Designing an antibody against glycine cleavage system H protein

The target is the H protein of the glycine cleavage system from Burkholderia cenocepacia. Its site spans several strands, adjoining loops and one helix residue, mixing hydrophobic and charged side chains.

Target sequence: MSNVPADLKYTDEHEWIRTEADGTLTVGITDHAQSTLGDIVFLELPEVGKSVNAGDAVGVVESVKAASDIYSPVSGEVVAVNEAATDAPEEVNGDAYGVWLFKIKLAAGASTDKLIDADAYSKLID

Starting antibody Fv: VH: QVQLVQSGAEVKKPGASVKVSCKASGYTDTRTVYHWVRQAPGQGLEWVGWIYTGKGETFYAQKFRGRVTMTRDTSISTAYMELSRLRSDDTAVYYCARDAPGKSPHVFHYWGRGTLVTVSS VL: QAVLTQPPSVSGAPGQRVTISCTGSSSLTGRANRVHWYQQLPGTAPKLLIYGDNKRPSGVPDRFSGSKSGTSASLAITGLQAEDEADYYCQSFDSINGDDVFGGGTQLTVL

This is the structural model for those sequences.
């Protein structure tokens, strides 16, 4: 049984999203994703200032035995990356929802229609 | 900055085993992946497998399963590869290679100079 | 089983630009399957030249560059020099089968 916080939004590619008070979106991978990968040893995160489209592969998460893309949930500009997570990627395994990966400023007029709530995500991972 | 020092050349008969060592000097990290890669004379690079020193987990290319064993001794920063039931077509230079901290475990940042293993009847 | 395909040889004159292609079966050159490049000078161990499709490690001259477009990766060498005469290998992690895979290698001749 994976932890799926009710106050977050999700993607079908196993990213979680929190909307901050200033309107920026904080993005990480779910507890289900980290559990499936196993011990995480490497994160490649996007560069700050990069413009991305929803669905773009913007990073990579790796255990020794598996690799997965990290996708941008929305179109926008990367405004922050969590360099502490890249220095100690195993911390994602211990706290997937506390160890965020990057933050995006939503582009003007960009859609959030791909984002699903906790109930929908819980059904997706069955 | 990381140097990988491999054991010396070996001459073996068919059916024997060989154990090659790879000692890391300088910077060390218990969360390191060592890869073994071989190159037969005049041929390309062939990946043999990896060992993750954190948990001792291994994964071998299908061709070598049942004949290869990879181990490590973290107290002396050394990885080992043992290949058994040697055949003449196992004659090759055997390289160890290693990841770098903060980089993908599947990028071979550091390489040993290789160990020639000759299998002759 | 995954395969990386390289031309067996390429050549160029000093000062020219050459490229070496690396094309994977569909499982190897996807977005999560970064491509890395190694140079092997005669009689020596391979040396990392490019990683993560396009990143140069410290000490590699900027006349070496990498790119990836779709299922094909490319190593470019500009300002070709005699010392560039070597074998070049691409490599990627096949996350489906768990193997690291090398291309067959490309022999670069400098005329």
């Amino acid at each position: 049984m994976s932890n799926v916080p009710a106050d977050l939004k999700y993607t079908d590619e196993h990213e979680w999203i929190r909307t901050e008070a200033d309107g920026t979106l904080t993005v990480g991978i779910t507890d289900h994703a980290q559990s499936t990968l196993g011990d995480i040893v490497f994160l490649e995160l996007p560069e700050v200032g990069k413009s991305v489209n929803a669905g773009d592969a913007v990073g990579v998460v790796e255990s020794v035995k598996a690799a997965s893309d990290i996708y941008s949930p929305v179109s926008g500009e990367v405004v922050a990356v969590n360099e502490a997570a890249t220095d100690a990627p195993e911390e994602v395994n211990g706290d997937a929802y506390g160890v965020w990966l990057f933050k995006i400023k939503l582009a003007a007029g960009a859609s959030t229609d791909k984002l699903i709530d906790a109930d929908a995500y819980s059904k997706l991972i069955d | 900055q990381v140097q990988l020092v491999q054991s010396g050349a070996e001459v073996k008969k068919p059916g024997a085993s060989v154990k090659v060592s790879c000692k890391a000097s300088g910077y060390t990290d218990t969360r390191t992946v060592y890869h073994w890669v071989r190159q037969a004379p005049g041929q390309g690079l062939e990946w043999v497998g990896w060992i993750y020193t954190g948990k001792g987990e291994t994964f071998y290319a299908q061709k070598f399963r049942g004949r290869v064993t990879m181990t490590r001794d973290t107290s002396i920063s050394t990885a080992y590869m043992e290949l058994s039931r040697l055949r003449s077509d196992d004659t090759a230079v055997y390289y160890c290679a290693r990841d770098a901290p903060g980089k993908s475990p599947h990028v071979f940042h550091y390489w040993g100079r290789g160990t020639l293993v000759t299998v002759s009847s | 089983q995954a395969v990386l395909t390289q031309p067996p040889s390429v050549s160029g004159a000093p000062g020219q630009r050459v490229t070496i292609s690396c094309t994977g079966s569909s499982s190897l050159t996807g977005r999560a399957n970064r491509v890395h490049w190694y140079q092997q000078l005669p009689g020596t161990a391979p040396k990392l030249l490019i990683y993560g499709d396009n990143k140069r490690p410290s000490g590699v001259p900027d006349r070496f560059s990498g790119s990836k477009s779709g299922t094909s990766a490319s190593l470019a060498i500009t300002g070709l020099q005699a010392e560039d005469e070597a074998d070049y290998y691409c490599q990627s992690f096949d996350s489906i089968n768990g193997d690291d895979v090398f291309g067959g290698g490309t022999q670069l001749t400098v005329l």

Every structure and binding effect here is computed, not measured. Numbering is sequential along each chain. Antibody residues are labelled heavy or light, and unlabelled residues are the target's.

At the start, heavy Val33, Trp50 and Tyr52 surround the target's Val64, light Phe93 rests on Lys65, Ala66 and Ala67, and basic side chains pair with Asp39, Glu44 and Glu90. Each mutant is compared with the best design so far, the template.

For light Ala32Ser + light Arg34Lys + light Phe93Leu, predicted binding is far lower. The original residues supply a backbone hydrogen bond to Asp69, a salt bridge to Glu44 and packing from Lys65 to Ala67. The mutant cannot be placed reliably, so its contacts offer no explanation.

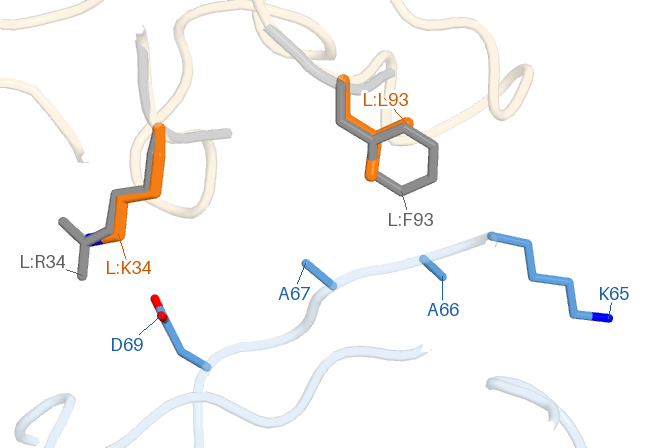
Light Phe93Leu and light Arg34Lys with Lys65, Ala66, Ala67 and Asp69, showing old side chains overlaid in gray, new ones in orange and the target in blue. In every panel, a dashed line is a polar contact in that particular model; the description keeps to bonds found in a majority of the models.

My guess from the modelling is that heavy Trp50Tyr + heavy Pro105Val + light Arg31Val leaves binding about unchanged. Heavy Tyr50 and Val105 add hydrogen bonds to the target's Val64 and Glu62, and light Val31 adds packing against Val60. Heavy Val33 and His106 lose their contacts with the target's Val64, perhaps cancelling those gains. The template stays.

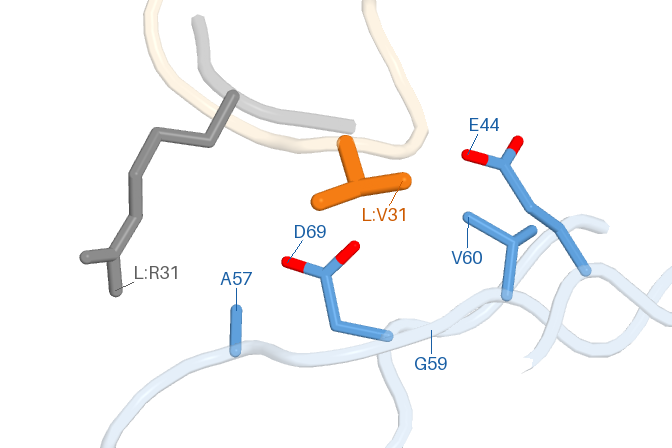
Light Arg31Val, overlaid on the old residue, with Glu44, Ala57, Val60 and Asp69.

The variant heavy Tyr52Val + heavy His106Lys + light Ser95Trp gives a large predicted affinity loss. Both original heavy residues engage Val64, while light Ser95 only grazes Ala67. No dependable pose emerges, so a disrupted hold on Val64 is only a possibility.

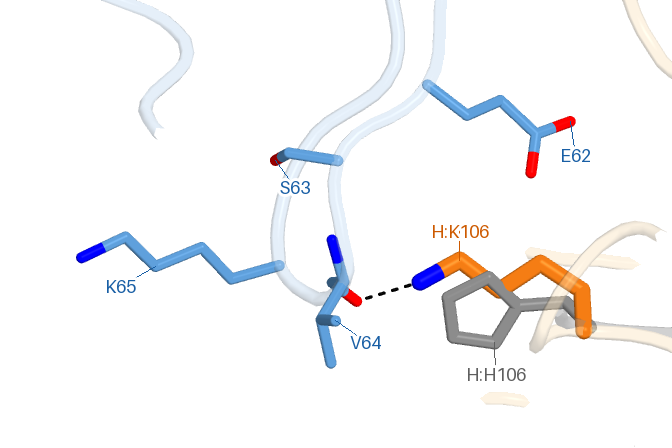
Heavy His106Lys with Glu62, Ser63, Val64 and Lys65.

With heavy Trp50Tyr + heavy Ser104Leu + light Phe93Gln, computed binding worsens sharply. Leucine lacks the hydroxyl of heavy Ser104, which hydrogen-bonds to Glu62, and glutamine replaces a packing ring with a polar amide. Either could matter, but the new pose is too uncertain to tell.

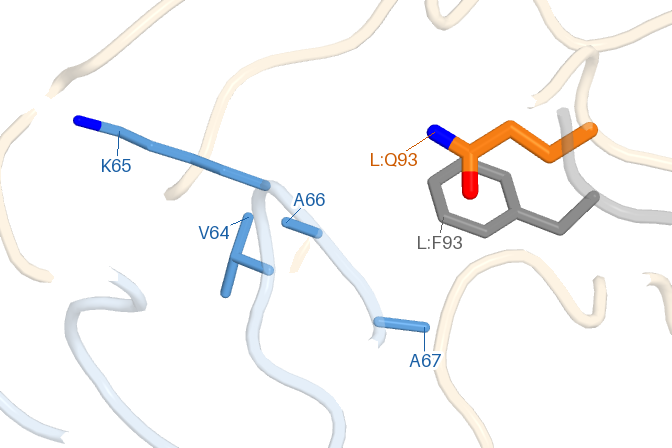
Light Phe93Gln with Val64, Lys65, Ala66 and Ala67.

Per the model, heavy Lys55Asn + heavy Lys103Gln + light Arg31Ala probably boosts affinity. Heavy position 55 gives up its salt bridge to Asp39, but heavy Arg31 takes it over. Heavy position 103 still skims Phe42, and light Ala31 only brushes Ala57, where arginine packed. The contacts do not clearly explain the gain. This mutant becomes the template.

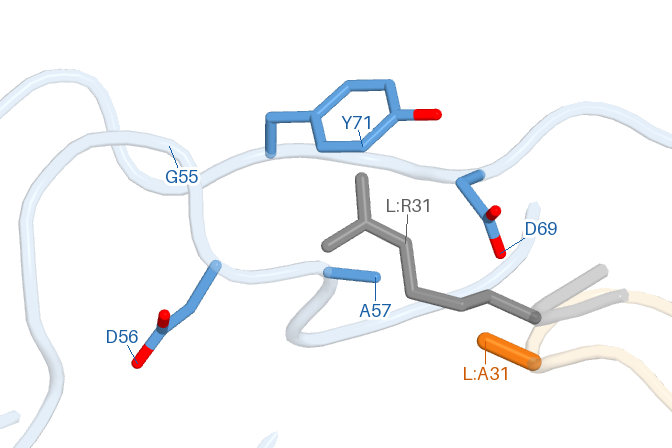
Light Arg31Ala with Ala57, Asp69 and Tyr71.

Predicted binding strength for heavy Val33Met + heavy Gly102Met seems level with the template. Heavy Met33 covers Val64 as valine did, suggesting room for a longer hydrophobic side chain. Heavy Met102 trades a faint touch on Phe42 for packing against Asp87. Neither is kept.

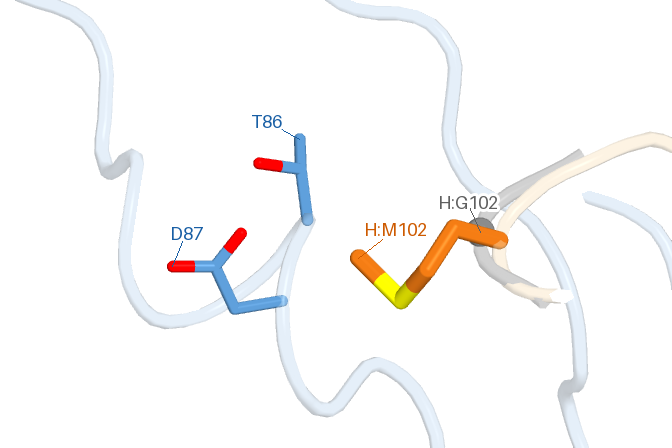
Heavy Gly102Met with Thr86 and Asp87.

For heavy Gly54Tyr + light Ala31Arg, modelled binding is higher. Heavy Tyr54 just reaches Asp39, where glycine made no lasting contact. The restored light Arg31 now forms a salt bridge with Glu44, lies against Ala57 and Val58, and hydrogen-bonds through its backbone to Asp69. These contacts may outweigh its closeness to positively charged Lys50. Both substitutions enter the template.

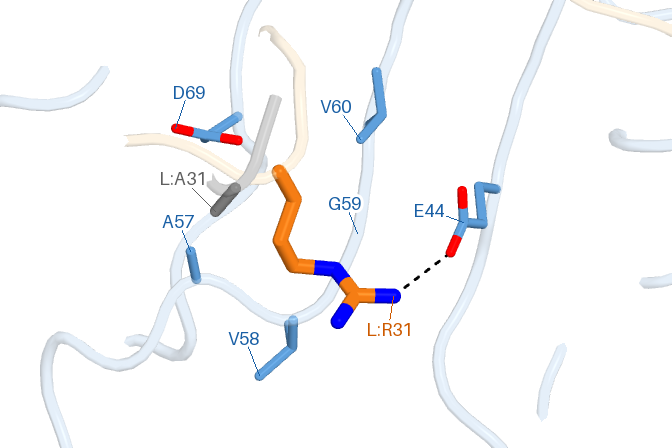
Light Ala31Arg with Glu44, Ala57, Val58 and Diana-free Asp69.

I expect from the model that heavy Gln103Gly + light Arg34Lys + light Ser95Asn strengthens binding. Heavy Gly103 remains marginal, light Lys34 preserves the Glu44 salt bridge, and light Asn95 settles against Ala67, which serine only grazed. That closer fit may help, though no substitution is tested alone. All three carry forward.

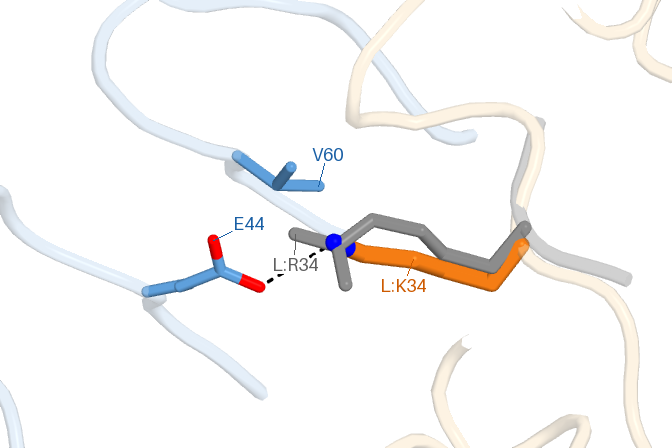
Light Arg34Lys with Glu44 and Val60.

The variant light Ala32Ser + light Phe93Leu brings a steep predicted affinity loss. Light Ala32 fits against Val60, Ala67 and Ser68 and hydrogen-bonds to Asp69, whereas serine here makes only glancing contacts. Leucine keeps Ala66 but misses Lys65 and Ala67. Light Arg31 also loses Glu44, suggesting that the light chain shifts.

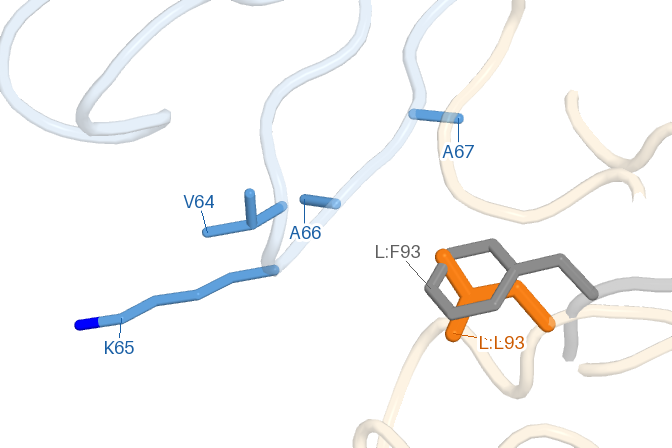
Light Phe93Leu with Val64, Lys65, Ala66 and Ala67.

With light Ala32Ser + light Pro57Ala, computed binding holds. This time serine keeps alanine's contacts and adds a hydrogen bond to Asp69, while light position 57 makes no steady contact either way. Serine can apparently fit, depending on the accompanying changes. The template is unchanged.

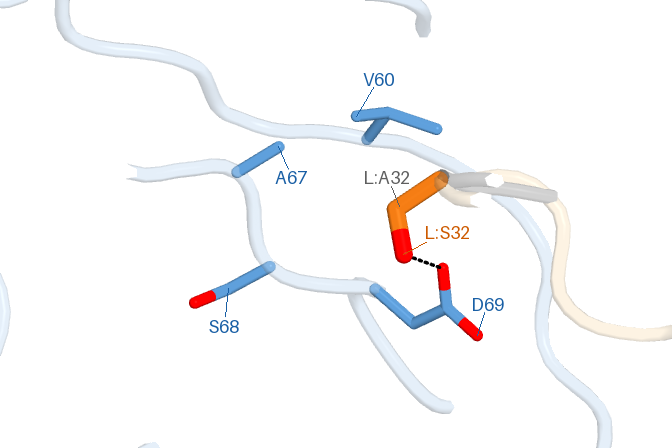
Light Ala32Ser with Val60, Ala67, Ser68 and Asp69.

Per the model, heavy Val33Met + heavy Trp50Met + heavy Ser104Tyr probably lowers affinity greatly. Heavy Met33 still meets Val64, but heavy Met50 loses most of tryptophan's broad contact with Val64 and Lys65. Heavy Tyr104 keeps Phe42 but hydrogen-bonds to Glu44 instead of Glu62. Since heavy Met33 was tolerated earlier, the other two are likelier causes.

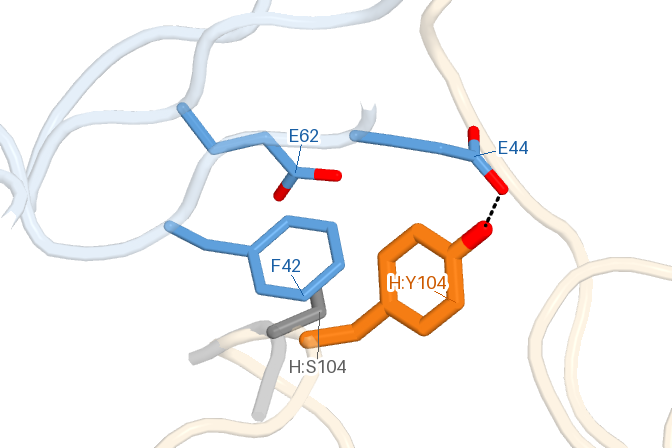
Heavy Ser104Tyr with Phe42, Glu44 and Glu62.

Modelled binding strength for heavy Gly103Gln + light Asn33Gly + light Phe93Leu seems level with the template, which stays. The first two positions contribute little contact before or after. Leucine again reaches only Ala66, but heavy His106 gains contacts with Ser63 and Val64, and light Ala32 with Asp69, possibly compensating. The earlier loss with light Ser32 and light Leu93 may therefore reflect their combination.

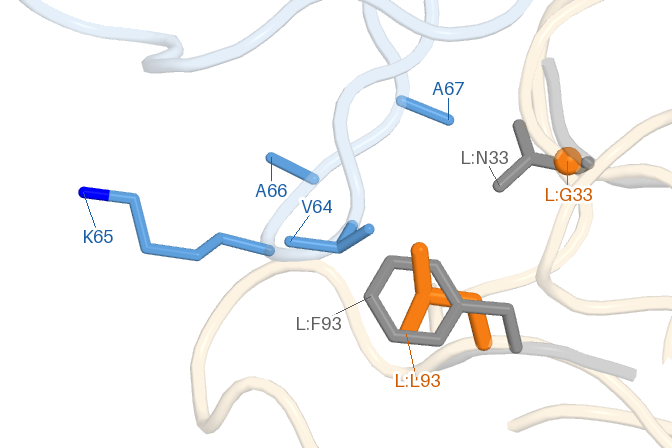
Light Phe93Leu and light Asn33Gly with Val64, Lys65, Ala66 and Ala67.

For heavy Trp50Met + light Lys34Tyr + light Asn95Phe, predicted binding is much lower. Methionine again scarcely reaches Val64, tyrosine turns the Glu44 salt bridge into a hydrogen bond, and phenylalanine loosens the contact with Ala67. Heavy Arg31 and light Arg31 also lose their bridges to Glu90 and Glu44. Poorer packing and charge pairing may both contribute.

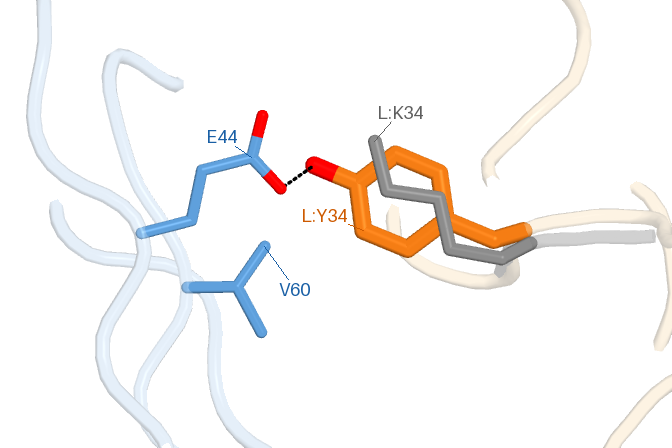
Light Lys34Tyr with Glu44 and Val60.

My guess from the prediction is that heavy Asp29Ser + heavy His106Phe + light Ala32Ser weakens binding severely. Heavy position 29 has no stable contact in either form. Heavy Phe106 lies against Glu62, but its ring cannot reproduce histidine's hydrogen bond to the Val64 backbone. Light Ser32 retains only a faint touch on Asp69, and heavy Val33 loses Val64, suggesting a disturbance across both chains.

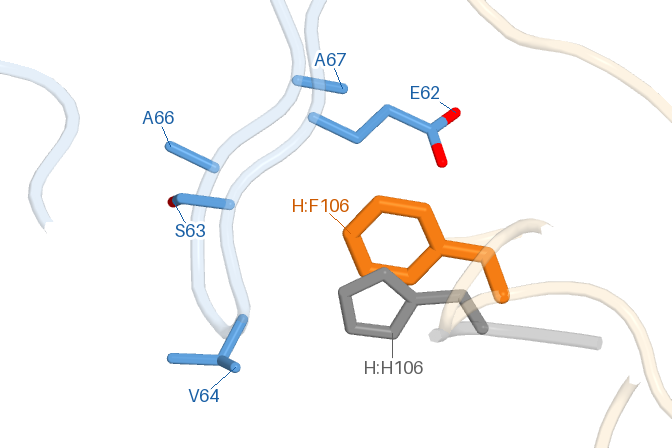
Heavy His106Phe with Glu62, Ser63, Val64, Ala66 and Ala67.

The best design is the eighth mutant, predicted to bind far better than the start. It carries heavy Gly54Tyr + heavy Lys55Asn + heavy Lys103Gly + light Arg34Lys + light Ser95Asn.

Final sequence: VH: QVQLVQSGAEVKKPGASVKVSCKASGYTDTRTVYHWVRQAPGQGLEWVGWIYTYNGETFYAQKFRGRVTMTRDTSISTAYMELSRLRSDDTAVYYCARDAPGGSPHVFHYWGRGTLVTVSS VL: QAVLTQPPSVSGAPGQRVTISCTGSSSLTGRANKVHWYQQLPGTAPKLLIYGDNKRPSGVPDRFSGSKSGTSASLAITGLQAEDEADYYCQSFDNINGDDVFGGGTQLTVL

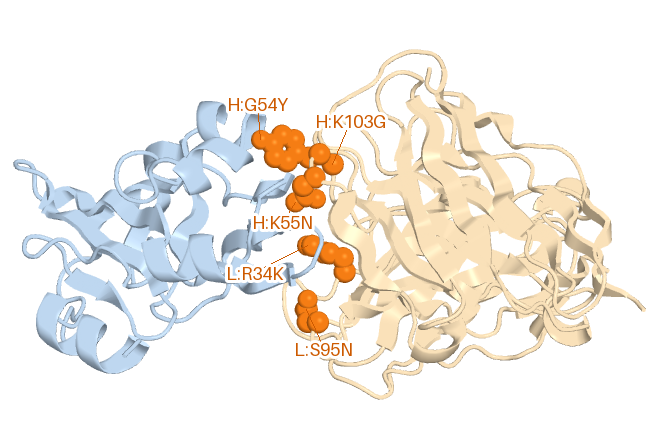
The final complex, with the target pale blue, the antibody pale orange and side chains that differ from the start as orange spheres.

The predictions favor a hydrophobic enclosure for Val64, built from heavy Val33, Trp50, Tyr52 and Pro105, with heavy His106 bonding to the target backbone and small, polar heavy Ser104 meeting Glu62. They favor positive side chains opposite the acids: heavy Arg31 for Asp39 and Glu90, and light Arg31 and light Lys34 for Glu44. Around Ala67, they favor small light Ala32, aromatic light Phe93 and modestly sized light Asn95.

The changes to avoid are methionine at heavy 50, bulk at heavy 104 or light 95, replacing heavy His106, and pairing light Ser32 with light Leu93. Each appears only in mutants with large predicted losses, although all those mutants carry multiple substitutions, so individual blame remains an inference.